# Shaping a nanobody against a Streptomyces helix-turn-helix protein

The starting design is a nanobody modelled against a helical face of a helix-turn-helix domain-containing protein from Streptomyces. All structures and outcomes here are computed predictions, not laboratory measurements.

Target: MPRQPSPISAAASAELRELAGAMRDLKDRAGLTFSTLHERVHYSTAALSGAVSGKKLPTWEVTWAFIHGCDPGAEEPVWKARWLAAEEGERRRTEADAT

Starting nanobody: DVQLVESGGGLVQPGGSLRLSCAASGFTRSIKRAGWFRQAPGKEREFIGAILLSPGFPFYAVSVKGRFTISRDNSKNTLYLQMNSLRPEDTAVYYCAAEEPKPDGTPYSFYWGQGTLVTVSS

Numbering runs sequentially along each chain, without an antibody scheme. The binder's Lys32 and Arg33 (CDR1) form salt bridges with target Glu18, and its Glu99 (CDR3) pairs with target Arg82. Binder Phe37, Phe47, Phe59 and Phe110 lie along the target helix from Pro77 to Glu88.

Each trial edits the template, the best nanobody so far. Edited residues always belong to the binder, and their partners to the target.

## Trial 1

What happens with histidine in place of Leu52, arginine in place of Phe57, aspartate in place of Glu99 and tyrosine in place of Phe110? The original residues meet target Glu15, Arg92, Arg82 and Val78, respectively.

The set is predicted to impair binding. No reliable pose emerges, and the blame cannot be divided among the edits.

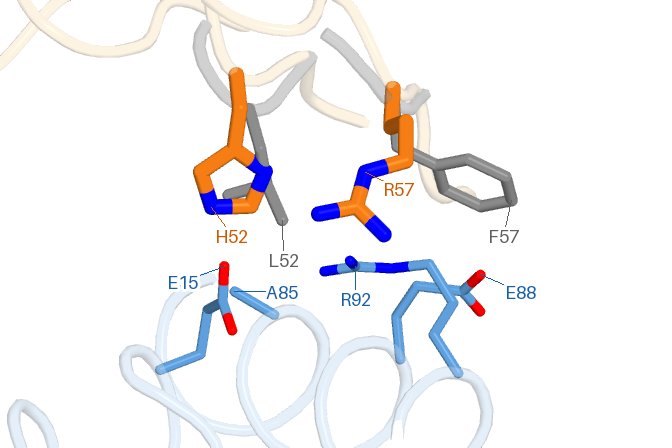
His52 and Arg57 overlaid on the template's pose near target Glu15 and Arg92, with old side chains gray, new ones orange and target residues blue. Dashes in these pictures mark polar contacts in a single prediction; the text follows the consensus of the predictions, so the two can differ.

## Trial 2

How does the binder fare with isoleucine in place of Leu53, arginine in place of Ser54, histidine in place of Phe57 and glycine in place of Pro107? The first two lack steady partners, Phe57 rests on target Arg92, and Pro107 grazes Arg29.

It comes out far behind in the prediction, with no dependable contacts to explain why.

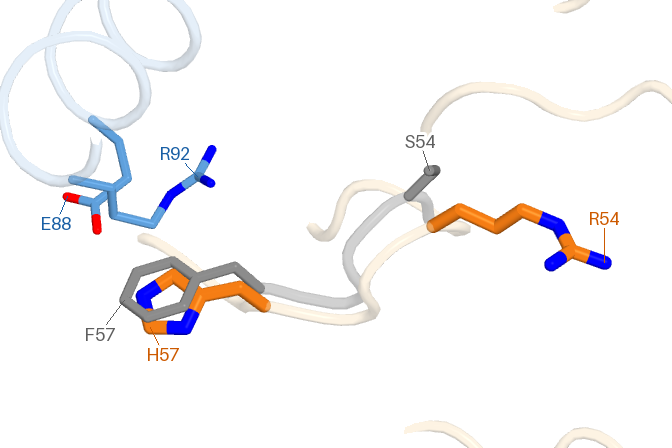
His57 and Arg54 overlaid near target Glu88 and Arg92.

## Trial 3

What does aspartate in place of Glu99 do alone? The glutamate forms a salt bridge with target Arg82.

The edit is computed to be unfavorable, and the pose becomes uncertain. Aspartate keeps the charge but is one carbon shorter, so it may reach Arg82 poorly in this template.

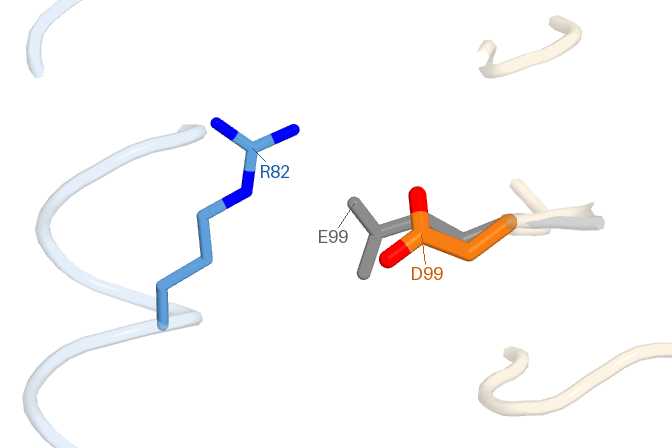
Asp99 overlaid near target Arg82.

## Trial 4

What follows from valine in place of Arg33, arginine in place of both Leu52 and Phe57, and glycine in place of Pro107? Arg33 pairs with target Glu18, touches Ala85 and lies near Arg82. The others meet Glu15, Arg92 and, faintly, Arg29.

This variant is less likely to bind, by the model. It has no settled pose, and losing a bridge to Glu18 is one possible cause.

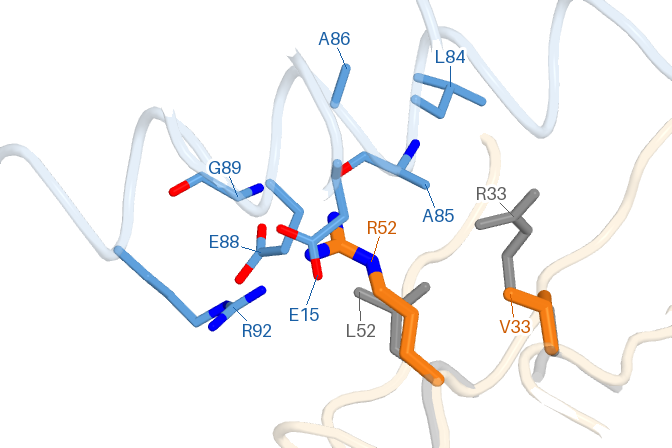
Val33 and Arg52 overlaid near target Glu15, Ala85 and Glu88.

## Trial 5

What about tyrosine in place of Leu52, aspartate in place of Pro55, tryptophan in place of Pro107 and histidine in place of Tyr108? Leu52 contacts target Glu15, the prolines brush Arg92 and Arg29, and Tyr108 hydrogen-bonds to Glu18.

Together they are predicted to impair binding greatly. The binder cannot be placed reliably, perhaps because replacing two prolines loosens CDR2 and CDR3.

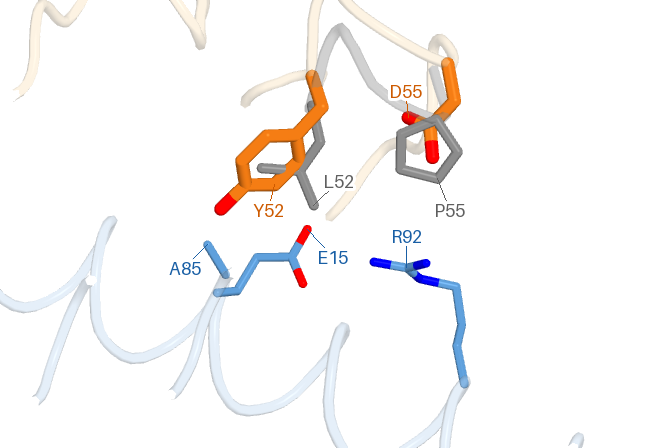
Tyr52 and Asp55 overlaid near target Glu15 and Arg92.

## Trial 6

What comes of glutamate in place of Lys32, arginine in place of Phe57, and serine in place of both Pro107 and Tyr108? Lys32 and Tyr108 engage target Glu18, Phe57 meets Arg92, and Pro107 skims Arg29.

The combination is computed to be unfavorable. Its pose is unresolved, though a glutamate at position 32 could repel Glu18.

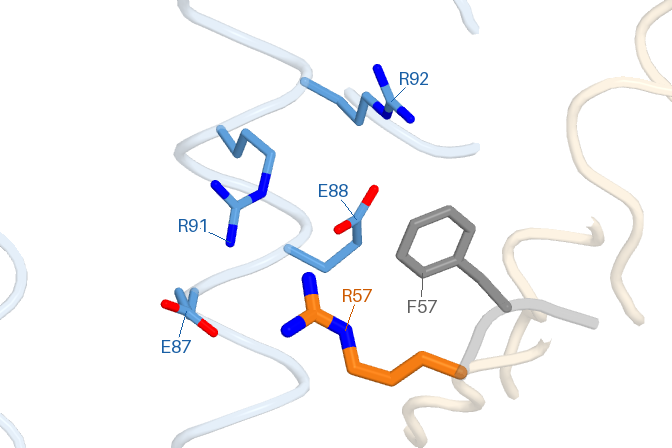
Arg57 with target Glu88, Arg91 and Arg92.

## Trial 7

How does methionine in place of Phe110 compare? This CDR3 ring lies against target Val78.

It comes out about level in the prediction and is not kept. Met110 only grazes target Arg82, while binder Arg33 no longer sits near that like charge. Lost packing and eased repulsion may cancel.

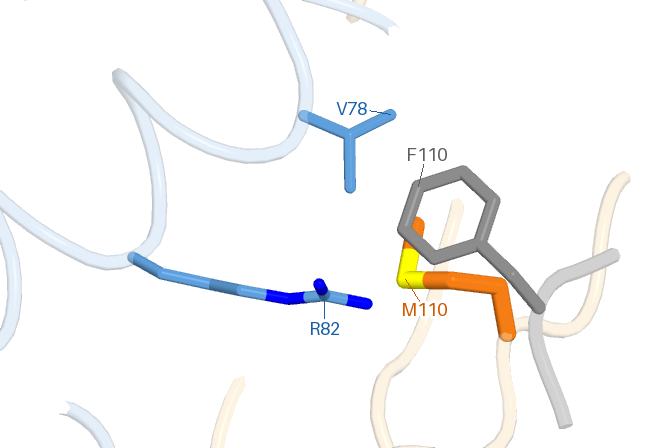
Met110 with target Val78 and Arg82.

## Trial 8

What does arginine in place of Phe57 do alone? This CDR2 ring rests against target Arg92.

The edit is predicted to improve binding and joins the template. Arg57 still lies against Arg92 and adds a backbone hydrogen bond with it. Binder Leu52 gains contact with target Ala85 and Glu88, Tyr108 shifts its hydrogen bond to the backbone of Glu18, and Arg33 is no longer close to Arg82. Since both arginines in the new pairing are positive, the gain probably reflects better seating.

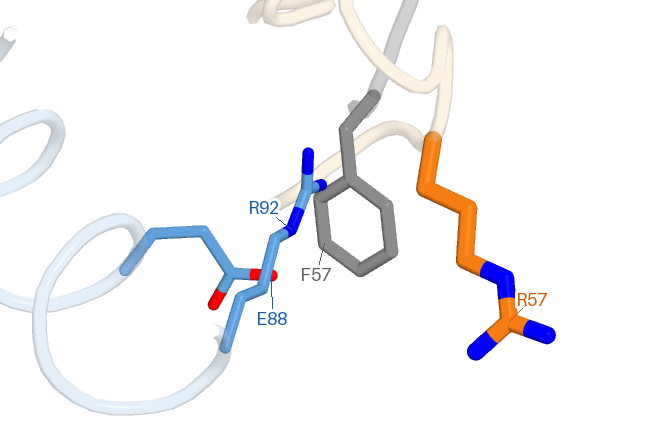
Arg57 with target Glu88 and Arg92.

## Trial 9

What happens with glutamine in place of Arg57, histidine in place of both Gly105 and Thr106, and aspartate in place of Tyr108? Arg57 engages target Arg92, and the middle pair brush Asp25. Tyr108 nestles among Glu18, Ala22 and Arg82.

By the model, this variant is far less likely to bind. No trustworthy pose results. Aspartate may sacrifice the ring's packing while bringing negative charge near Glu18.

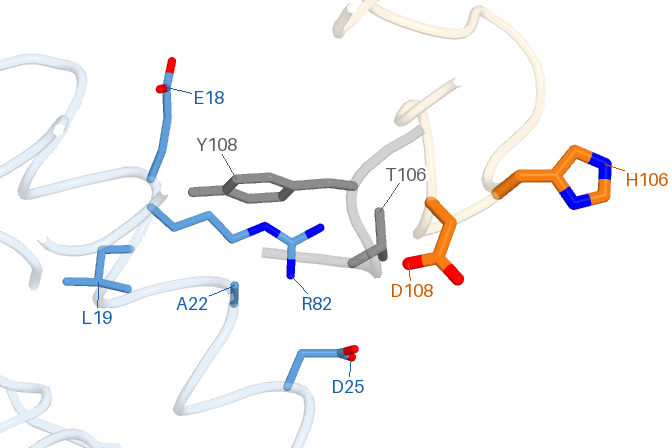
Asp108 and His106 overlaid near target Glu18, Ala22 and Asp25.

## Trial 10

How about isoleucine in place of Leu52, valine in place of Pro58, glutamate in place of Gly105 and alanine in place of Pro107? Leu52 contacts target Glu15, Ala85, Glu88 and Arg92. Pro58 skims Arg92, and the last two lightly touch the area around Asp25.

The set is computed to be strongly unfavorable, and its placement is unclear. Glutamate might crowd or repel Asp25, but that edit is not isolated.

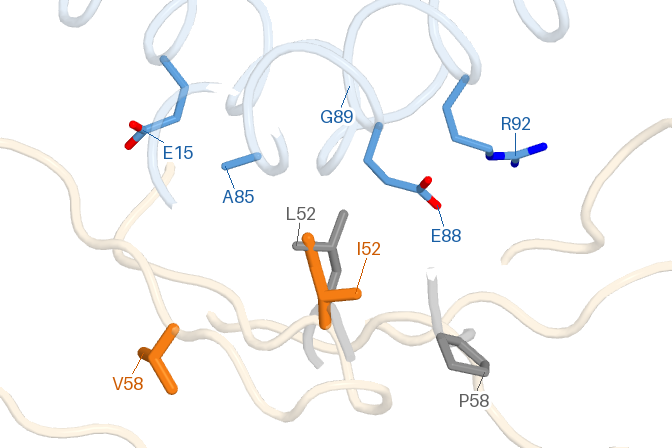
Ile52 and Val58 with target Glu15, Glu88 and Arg92.

## Trial 11

What results from asparagine in place of both Arg33 and Thr106, glutamate in place of Arg57 and methionine in place of Phe59? Arg33 bridges to target Glu18, Thr106 grazes Asp25, and Arg57 meets Arg92. Phe59 covers Leu84, Ala85 and Glu88.

The design falls far behind in the prediction and has no clear pose. Giving up a salt bridge and aromatic packing together is a plausible cause.

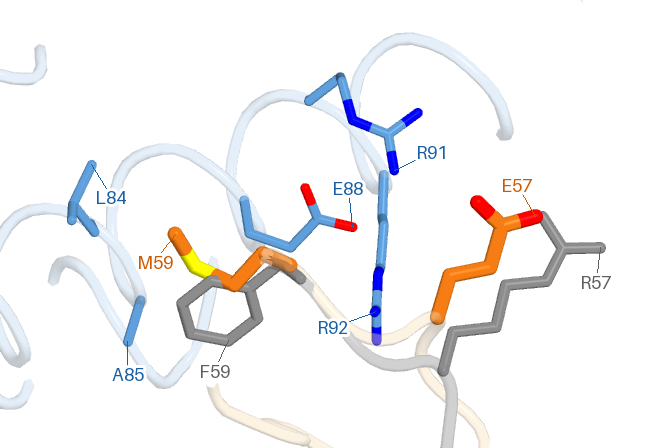
Met59 and Glu57 overlaid near target Leu84, Ala85 and Arg92.

## Trial 12

What does leucine in place of Glu99, the partner of target Arg82, do?

It is predicted to impair binding severely. Although no reliable pose is available, leucine cannot form a salt bridge, which suggests that negative charge matters here.

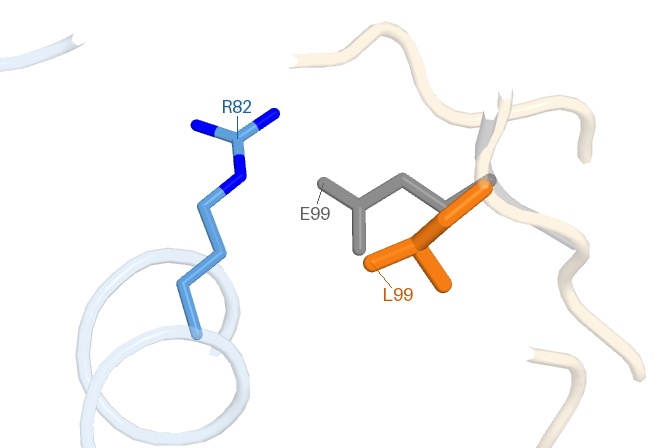
Leu99 overlaid near target Arg82.

## Trial 13

What follows from arginine in place of both Leu52 and Ser54, serine in place of Pro55 and threonine in place of Tyr108? All three CDR2 residues touch target Arg92, Ser54 only faintly, and Leu52 also reaches Glu15, Ala85 and Glu88. Tyr108 meets Glu18, Ala22 and Arg82.

Binding is much less likely, by the model, and the pose is undetermined. Threonine may be too small to fill the tyrosine's space.

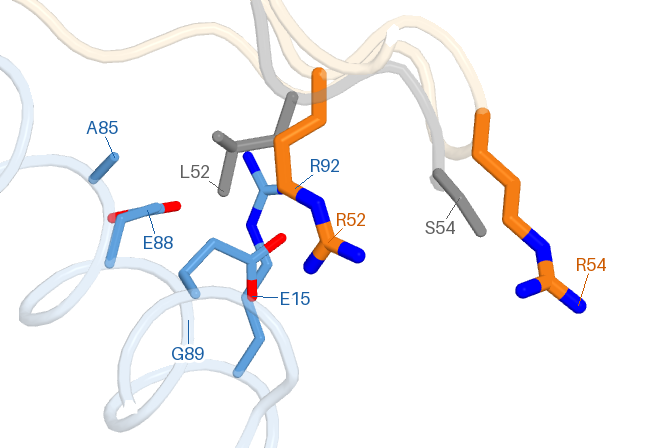
Arg52 and Arg54 overlaid near target Glu15, Glu88 and Arg92.

## Trial 14

What comes of arginine in place of Leu52, serine in place of Pro55, aspartate in place of Glu99 and alanine in place of Glu100? Leu52 touches target Glu15, Ala85, Glu88 and Arg92, and Pro55 rests on Arg92. Glu99 pairs with Arg82, while Glu100 has no steady partner.

This design comes out far ahead in the prediction, and all four edits enter the template. Arg52 forms salt bridges with target Glu15 and Glu18, and Asp99 both bridges to and lies against Arg82. Ser55 and Ala100 make no lasting contact. The backbone hydrogen bond with Arg92 passes from binder Arg57 to Pro58.

The new bridges are a likely contributor, but no single edit can take the credit. Asp99 alone and Arg52 in other combinations are computed to be unfavorable, so their surroundings appear to matter.

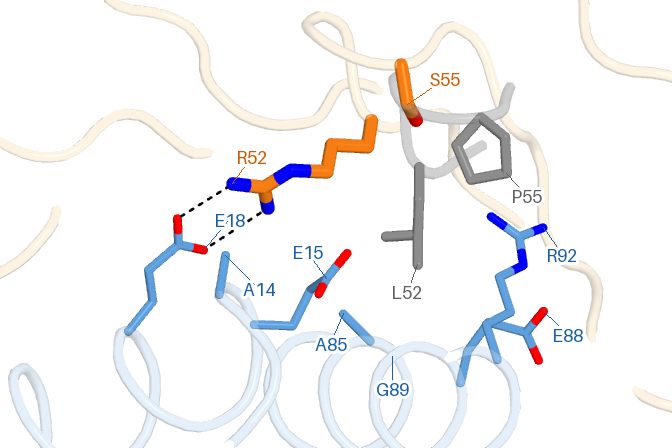
Arg52 and Ser55 with target Glu15, Glu18 and Arg92.

## Trial 15

How does valine in place of Arg33 fare alone? The arginine pairs with target Glu18 and rests on Ala85.

The edit is computed to be highly unfavorable, leaving no dependable pose. Short, neutral valine probably lacks the reach and charge that Glu18 calls for.

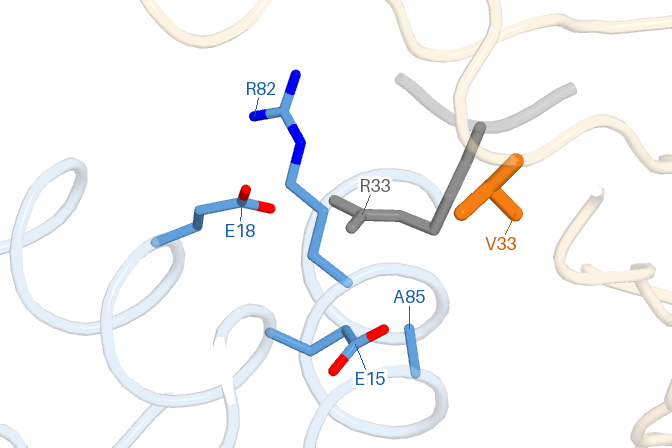
Val33 with target Glu18, Arg82 and Ala85.

## Trial 16

What about phenylalanine in place of Lys32, arginine in place of Phe59, alanine in place of Thr106 and glutamine in place of Ser109? Lys32 bridges to target Glu18, and Phe59 covers Leu84, Ala85 and Glu88. Thr106 brushes Asp25 and Arg29, and Ser109 brushes Arg82.

These edits are predicted to impair binding sharply. The pose is uncertain, but removing a bridge and putting charge on a largely nonpolar patch could both contribute.

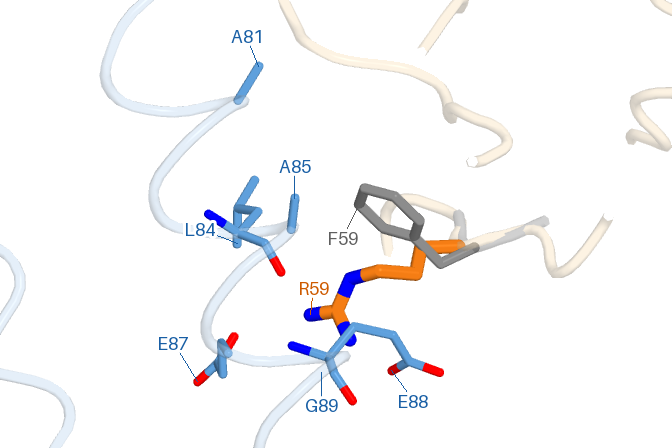
Arg59 overlaid near target Leu84, Ala85 and Glu88.

## What this target wants

The best design comes from trial 14 and carries Arg52, Ser55, Arg57, Asp99 and Ala100. It is far ahead of the start in the prediction, with an interface modelled at moderate confidence.

Final nanobody: DVQLVESGGGLVQPGGSLRLSCAASGFTRSIKRAGWFRQAPGKEREFIGAIRLSSGRPFYAVSVKGRFTISRDNSKNTLYLQMNSLRPEDTAVYYCAADAPKPDGTPYSFYWGQGTLVTVSS

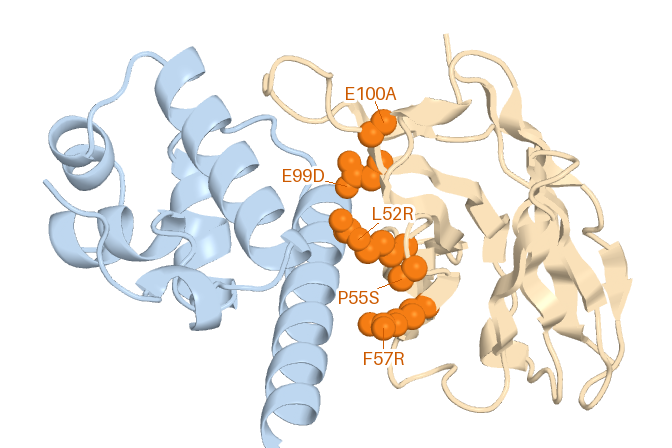
The final complex, with the target pale blue, the binder pale orange and side chains that differ from the start as orange spheres.

The predictions favor long, positive side chains at binder positions 32, 33 and 52, facing the acidic patch of target Glu15 and Glu18. They also favor an acid at 99 opposite target Arg82, its best length depending on the accompanying edits, and arginine over phenylalanine at 57 beside target Arg92.

Aromatic residues supply much of the modelled packing. Binder Phe37, Phe47 and Phe59 cover target Pro77, Ala81, Leu84 and Ala85, while Tyr108 lies against Glu18 and Ala22, though none is tested alone. Position 110 tolerates methionine.

The clearest thing to avoid, by the model, is a nonpolar replacement at 33 or 99. With less certainty, the predictions also discourage removing the charge at 32 or the rings at 59 and 108.